# Changing a minibinder against a Clostridium CoA-binding protein

The target was a CoA-binding domain-containing protein from Clostridium.

Target sequence: MNLESIYSEEITWAVIGDILNKEKYAYKILKNFENKGYNVVGVTPYDEIDGEMKELKDIDLNIEGVNLCVSPSKGYENLFNDTNHKIKYVIAQPGARSEKIKELCKDRGIEYIEACTLVTLIKKNRI

Starting binder: QLNLKKFLKAHEDFDFEGLSDKEQFENLLSKGADFIATTVLEEGKEITDEELDSFFDELVKHFKDRPGFFKNISEDKSLFKKIFYEQYQ

Modelled complex:
Amino acid sequence: MNLESIYSEEITWAVIGDILNKEKYAYKILKNFENKGYNVVGVTPYDEIDGEMKELKDIDLNIEGVNLCVSPSKGYENLFNDTNHKIKYVIAQPGARSEKIKELCKDRGIEYIEACTLVTLIKKNRI
Amino acid sequence: QLNLKKFLKAHEDFDFEGLSDKEQFENLLSKGADFIATTVLEEGKEITDEELDSFFDELVKHFKDRPGFFKNISEDKSLFKKIFYEQYQ
């Protein structure tokens, strides 16, 4: 599957990772999504957002795509516990990938893609 | 700039727990390639094969004592460059 084609779809994304730390890839991915006008929310297992620790399952938006930018064990846990969304795509960043996540996605009919979101977004010309 | 310290800082939260040696190694190579590709795109420059080789050699020096890492340097370098060109091209 062509990641550039997927990022042309009008869907709502969640970025799972250390999204409050400016030095981390999850932060950069989230900001690139936002700067390019995507519907996106950050989810972090490391910090509270508005006084709450939130998992993917706790997000009220209709999440259709997930960018995993967190350890494979934490990414797996967030996906496994989510019964609330009809996820179409899981994009696993370098360092966030495992056979367990791939198997979970296959079992749920989710398209699992190993790709580099930040490289794709930087190249993508969205005015 | 291709700098091992920047790479390690950007990826300090990488957790190998629960992964096979193969999974850990492939994740390391992929993270290295992504770091390079992101850096050259942000800086608007081309990277030479010599710079790729130099960064790979730094990864070897830093991670050579990890079990299952860099078992065949020549093959691993070829794999690393293949991953990079797929990401960058």

All structures and binding effects here are model predictions, and experiments might show something different.

## Trial 1: S30→E, L41→H and E42→D

The binder with S30→E, L41→H and E42→D was predicted to bind far less avidly than the starting design, which remained the template. Along the binder's second helix, S30 had rested against target P94, L41 had met V119 and K123, and E42 had grazed I122. The variant had no reliable placement, leaving the three effects unresolved.

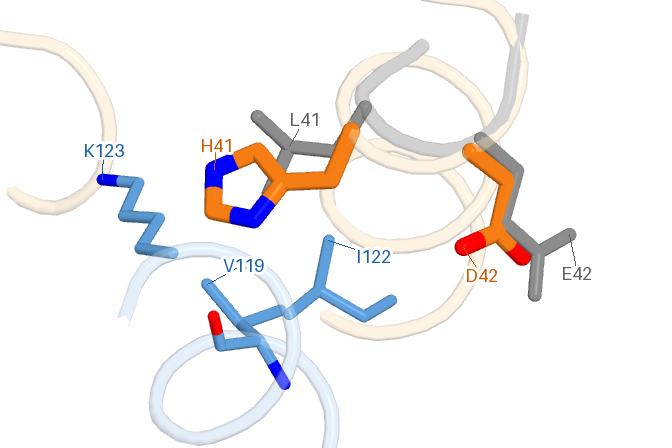
L41→H and E42→D overlaid on the earlier pose near target V119, I122 and K123, with old side chains gray, new ones orange and target residues blue. Only one of the repeated predictions is pictured each time, with dashes for its possible hydrogen bonds; the description keeps to bonds found in a majority of the models.

## Trial 2: E23→M

In the model, E23→M left the binder worse at binding, and it was dropped. Binder E23, in the second helix, had hydrogen-bonded to the backbone of target E99 despite their like charges. Methionine removes that repulsion but cannot make the same bond, and no dependable pose emerged. The bond may have mattered more than the repulsion.

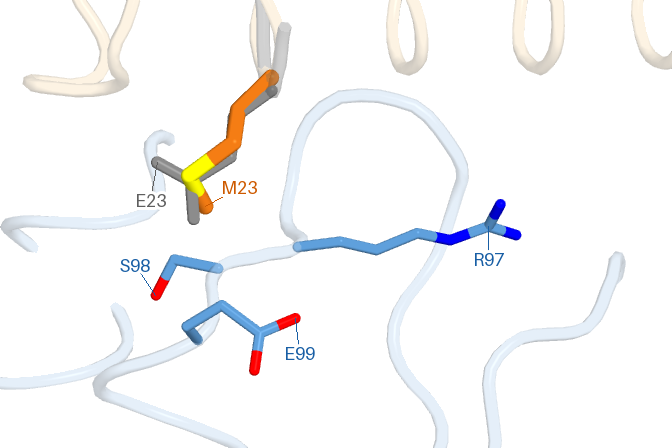
E23→M overlaid on the earlier pose beside target R97, S98 and E99.

## Trial 3: A10→M

A10→M brought a large gain in predicted affinity and entered the template. In the binder's first helix, alanine had only brushed target E23 and K24. Methionine reached target Y25, whose aromatic ring plausibly suited a long, flexible nonpolar partner. Elsewhere, binder D15 traded packing against target S71 for a backbone hydrogen bond, and binder Y88 settled against target C116 and V119.

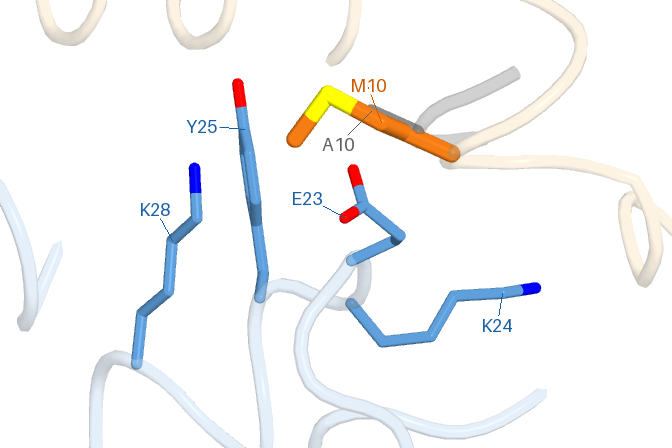
A10→M with target E23, K24, Y25 and K28.

## Trial 4: E12→L and N27→E

Grafting E12→L and N27→E onto the template greatly loosened its predicted grip, so neither was kept. Binder E12, in a loop, had made no lasting contact, but second-helix N27 had hydrogen-bonded to the backbone of target G95 and R97. Glutamate is longer and lacks asparagine's hydrogen-bond donor, a possible reason the variant could not be placed reliably, though both changes came together.

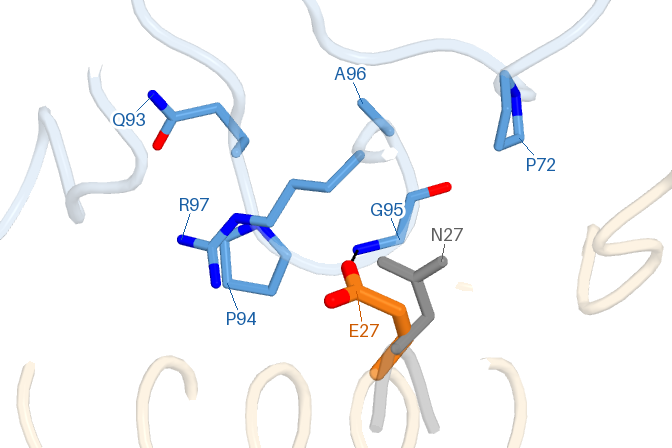
N27→E near target P94, G95, A96 and R97.

## Trial 5: D15→Q and F16→L

With D15→Q and F16→L, the binder was expected to bind much less avidly than the template, which stayed. In the binder's loop, D15 had made a backbone hydrogen bond to target S71, and F16 had lain against P72 and G95. Neither replacement held a contact. Leucine may be a poor substitute for a flat ring here, but it was not tested alone.

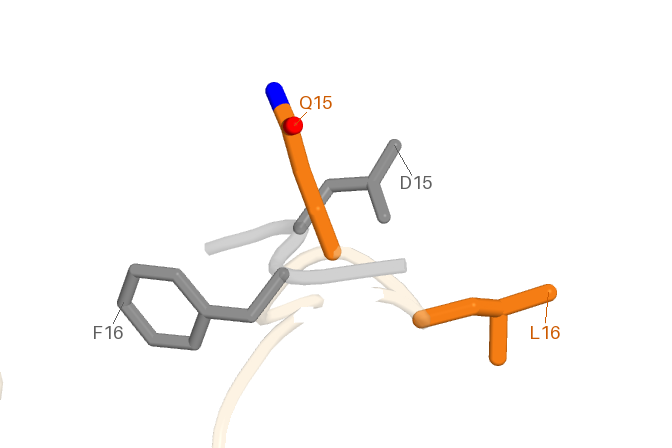
F16→L and D15→Q, with the old binder laid onto the new pose.

## Trial 6: F16→A, L19→D and Q87→A

F16→A, L19→D and Q87→A appeared to make the modelled binder far worse at binding, and were discarded. Binder F16 and L19 had both covered target P72, with L19 also meeting S98, while fourth-helix Q87 had only skimmed C116. No trustworthy pose remained, perhaps because the loop had lost two nonpolar partners for the proline.

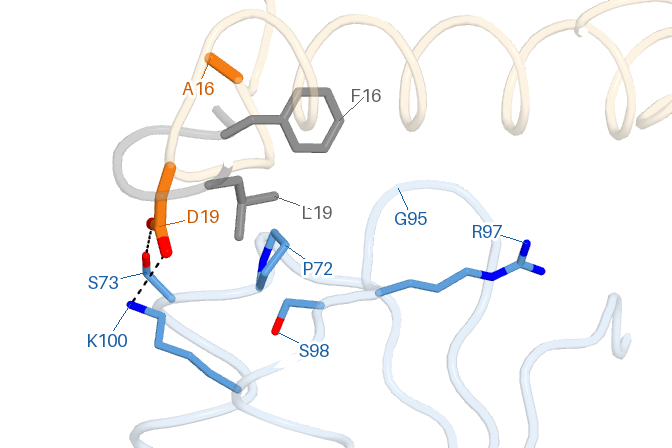
L19→D and F16→A near target P72, G95 and S98.

## Trial 7: L19→F and F35→Y

L19→F with F35→Y gave a large predicted affinity loss, leaving the template unchanged. Binder L19 had fitted against target P72 and S98, while second-helix F35 had hardly reached Y25. The variant's placement was uncertain. Extra bulk at 19 or the new hydroxyl at 35 could have been responsible.

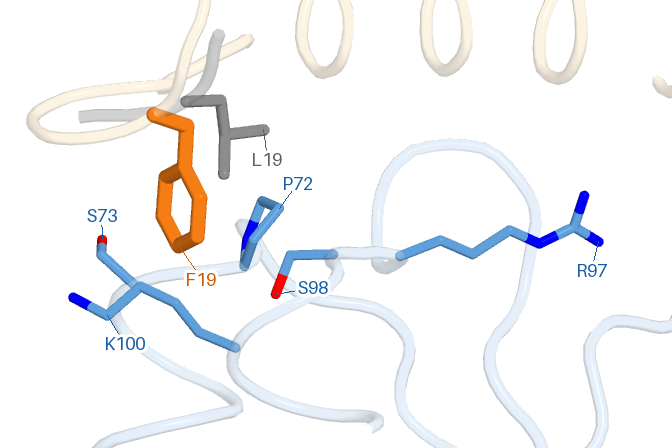
L19→F near target P72, S73 and S98.

## Trial 8: D15→N, T38→V and E42→K

Adding D15→N, T38→V and E42→K weakened the predicted grip, and the set was not retained. Binder position 15 lost its bond to target S71. In the second helix, T38 had hydrogen-bonded to target Y25 and touched L118, whereas valine only grazed Y25. Binder E42 had formed a salt bridge with target K28, which lysine, being positive itself, could not preserve.

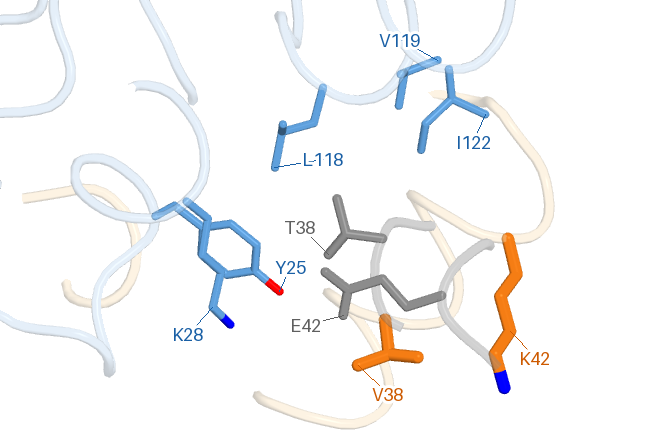
T38→V and E42→K with target Y25, K28, L118 and I122.

## Trial 9: N27→H

The binder with N27→H was predicted to bind less avidly, so asparagine stayed. The hydrogen bonds to the backbone of target G95 and R97 disappeared, and the binder adopted a different pose. This lone change suggested that the target's loop needed the size and bonding geometry of a small amide.

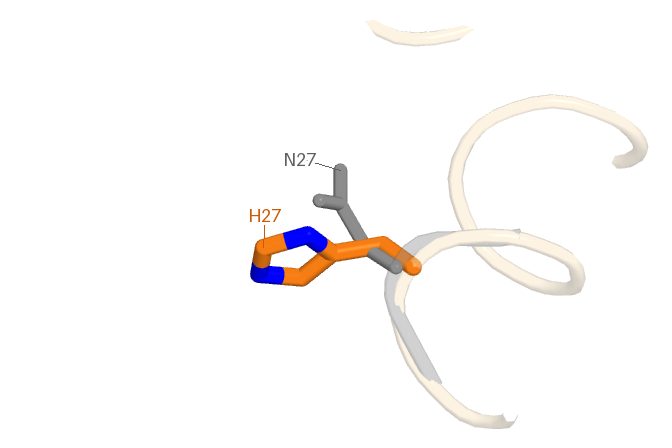
N27→H, with the old binder laid onto the new pose.

## Trial 10: D15→Y, N27→Q and E42→Q

In the model, D15→Y, N27→Q and E42→Q made binding much worse, and none was adopted. The pose shifted, and the three positions lost their respective links to target S71, G95 and R97, and K28. Glutamine retained an amide at 27, but its extra length may have misplaced it. The accompanying changes kept that tentative.

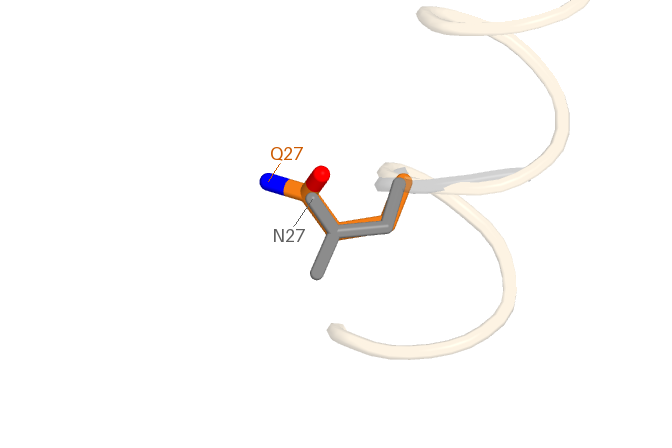
N27→Q, with the old binder superimposed on the new pose.

## Trial 11: M10→V, D13→W and N27→H

For M10→V, D13→W and N27→H, predicted affinity fell steeply, and the template stood. Binder M10's contact with target Y25 and loop residue D13's salt bridge with target K24 vanished in an altered pose, as did N27's bonds. The drop exceeded that for N27→H alone, suggesting a further cost from one or both of the other changes.

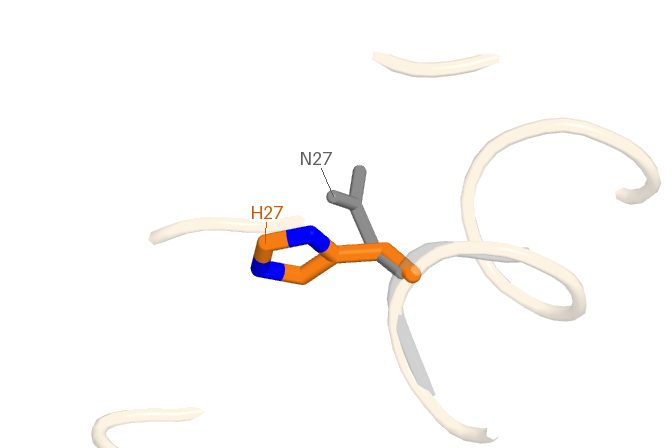
N27→H, with the old binder overlaid on this variant's pose.

## Trial 12: D15→N and T38→V

Grafting on D15→N and T38→V improved the predicted grip, and both joined the template. Binder N15 kept the backbone bond to target S71. V38 gave up threonine's hydrogen bond but nestled against target Y25 and L118, a nonpolar setting that plausibly suited it. Neither change could be credited individually.

Trial 8 had differed only by E42→K, so that charge reversal accounted for its predicted loss, probably by spoiling the pairing with target K28.

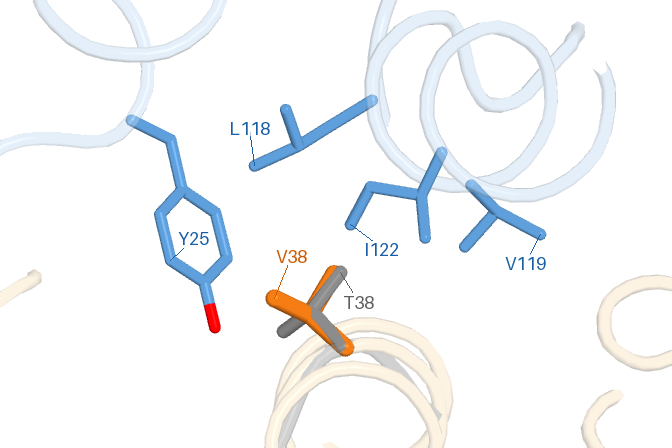
T38→V with target Y25, L118, V119 and I122.

## Trial 13: L41→E

The binder with L41→E was expected to bind far less avidly, so leucine was retained. It had packed against target V119, I122 and K123 and made a backbone hydrogen bond to R126. Glutamate kept only I122, and distant binder residues lost contacts with target K24 and S71. Despite the positive residues nearby, this site seemed to want a nonpolar side chain.

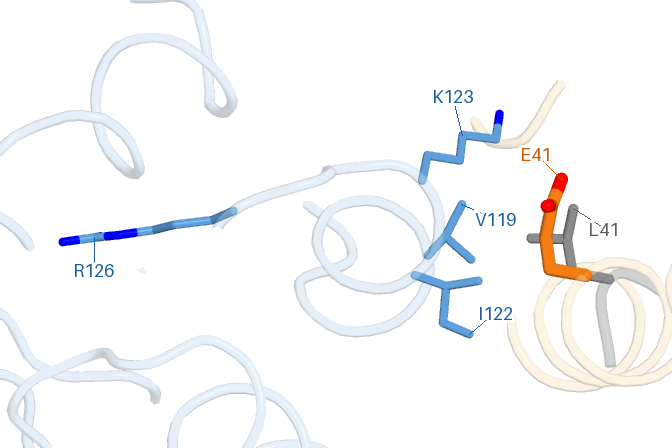
L41→E with target V119, I122, K123 and R126.

## Trial 14: D13→G and F35→L

D13→G and F35→L left the modelled binder much worse at binding, and were set aside. Binder D13 had sat near the like-charged target D18, but also made a salt bridge with K24 and a backbone bond to S71. Glycine held neither, and neighboring M10 and N15 lost backbone bonds too. Position 35 still just brushed target Y25. The contacts pointed to D13→G, though F35→L might have disturbed the binder's own packing.

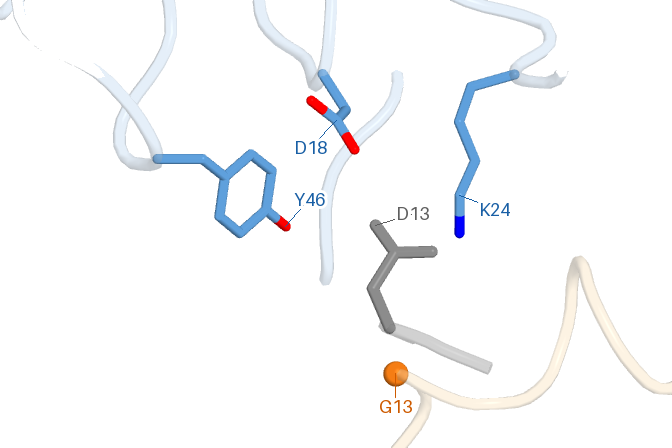
D13→G with target D18, K24 and Y46.

## Trial 15: K9→R, K31→M and D34→S

K9→R, K31→M and D34→S produced a predicted affinity gain and were carried forward. In the binder's first helix, K9 had scarcely reached target K24; arginine made a backbone bond to it and a salt bridge with target E23. In the second helix, M31 still met target P94 and G95, and S34 still met P94 and C116. Both the new bridge and the uncharged cover over P94 could have helped.

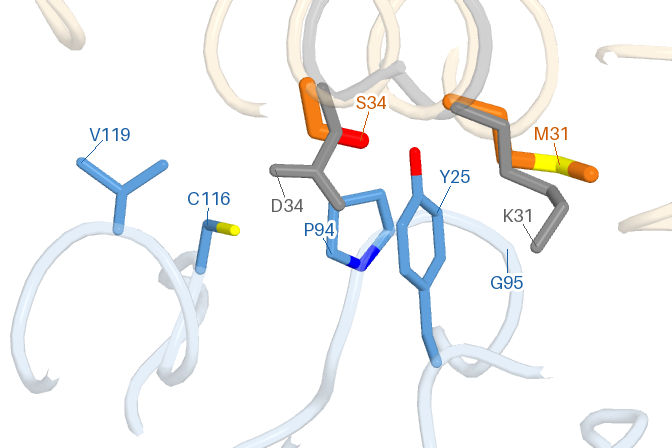
D34→S and K31→M with target P94, G95 and C116.

## Trial 16: A37→L

Introducing A37→L left the predicted grip about the same, and the template kept alanine. Leucine turned a glancing second-helix contact with target V119 into fuller packing. Binder Q87 gained a backbone bond to target K123 while binder L41 lost touch with it, so the effects may have cancelled.

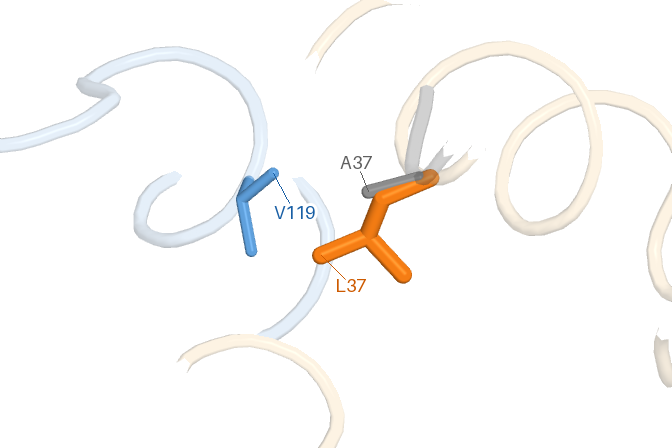
A37→L beside target V119.

## Trial 17: E23→P and E42→Y

The binder with E23→P and E42→Y was predicted to bind far less avidly, and both were rejected. Proline lost the bond to target E99 and may have strained the binder's helix. Tyrosine exchanged the salt bridge with target K28 for a hydrogen bond to N32 and packing against I122. Binder R9, M10 and D13 also lost backbone bonds.

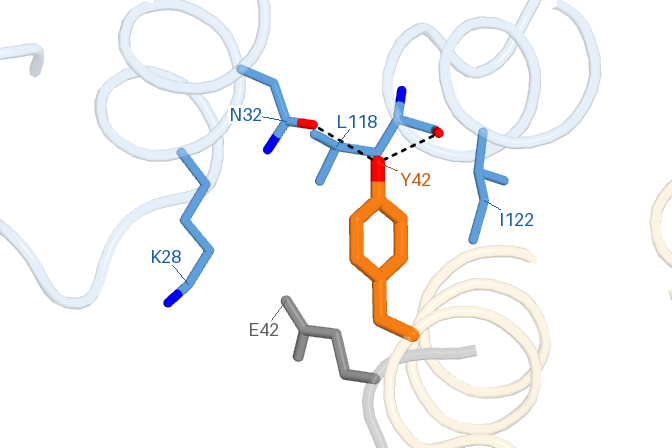
E42→Y with target K28, N32, L118 and I122.

## What this target wants

The best design came from trial 15 and carried K9→R, A10→M, D15→N, K31→M, D34→S and T38→V. It had a confidently modelled interface and was predicted to bind far better than the start.

Final binder: QLNLKKFLRMHEDFNFEGLSDKEQFENLLSMGASFIAVTVLEEGKEITDEELDSFFDELVKHFKDRPGFFKNISEDKSLFKKIFYEQYQ

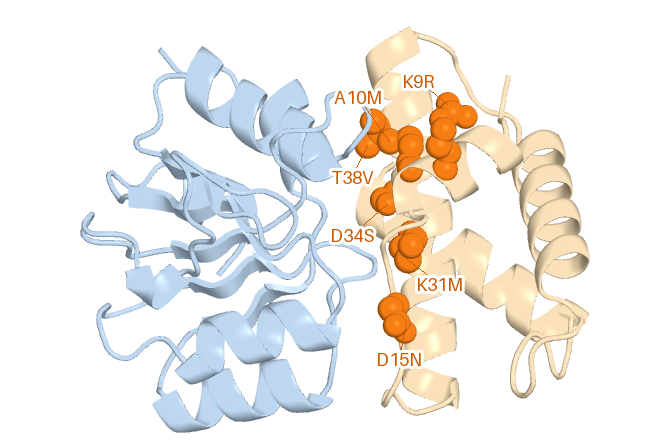
The whole final complex, with the target pale blue, the binder pale orange and changed side chains as orange spheres.

The predictions favored nonpolar binder side chains against the target's helices: M10 on Y25, V38 between Y25 and L118, and L41 against V119 and I122. The evidence was most direct for M10 and L41. Binder F14, F16 and L19 covered the target's loops around P72 and G95, although F14 was never varied and the others never alone.

Among polar binder residues, the predictions favored N27 and E23 for bonding to the target's backbone, and an acid at 42 facing target K28. Changes made in groups also supported D13 opposite target K24, R9 opposite target E23, N15 beside S71, and uncharged M31 and S34 over P94.

They argued against an acid at binder position 41, a positive charge at 42 and replacing N27. Removing binder E23 or D13 just to escape a nearby like charge also looked unpromising, and extra bulk at 37 brought no clear predicted benefit.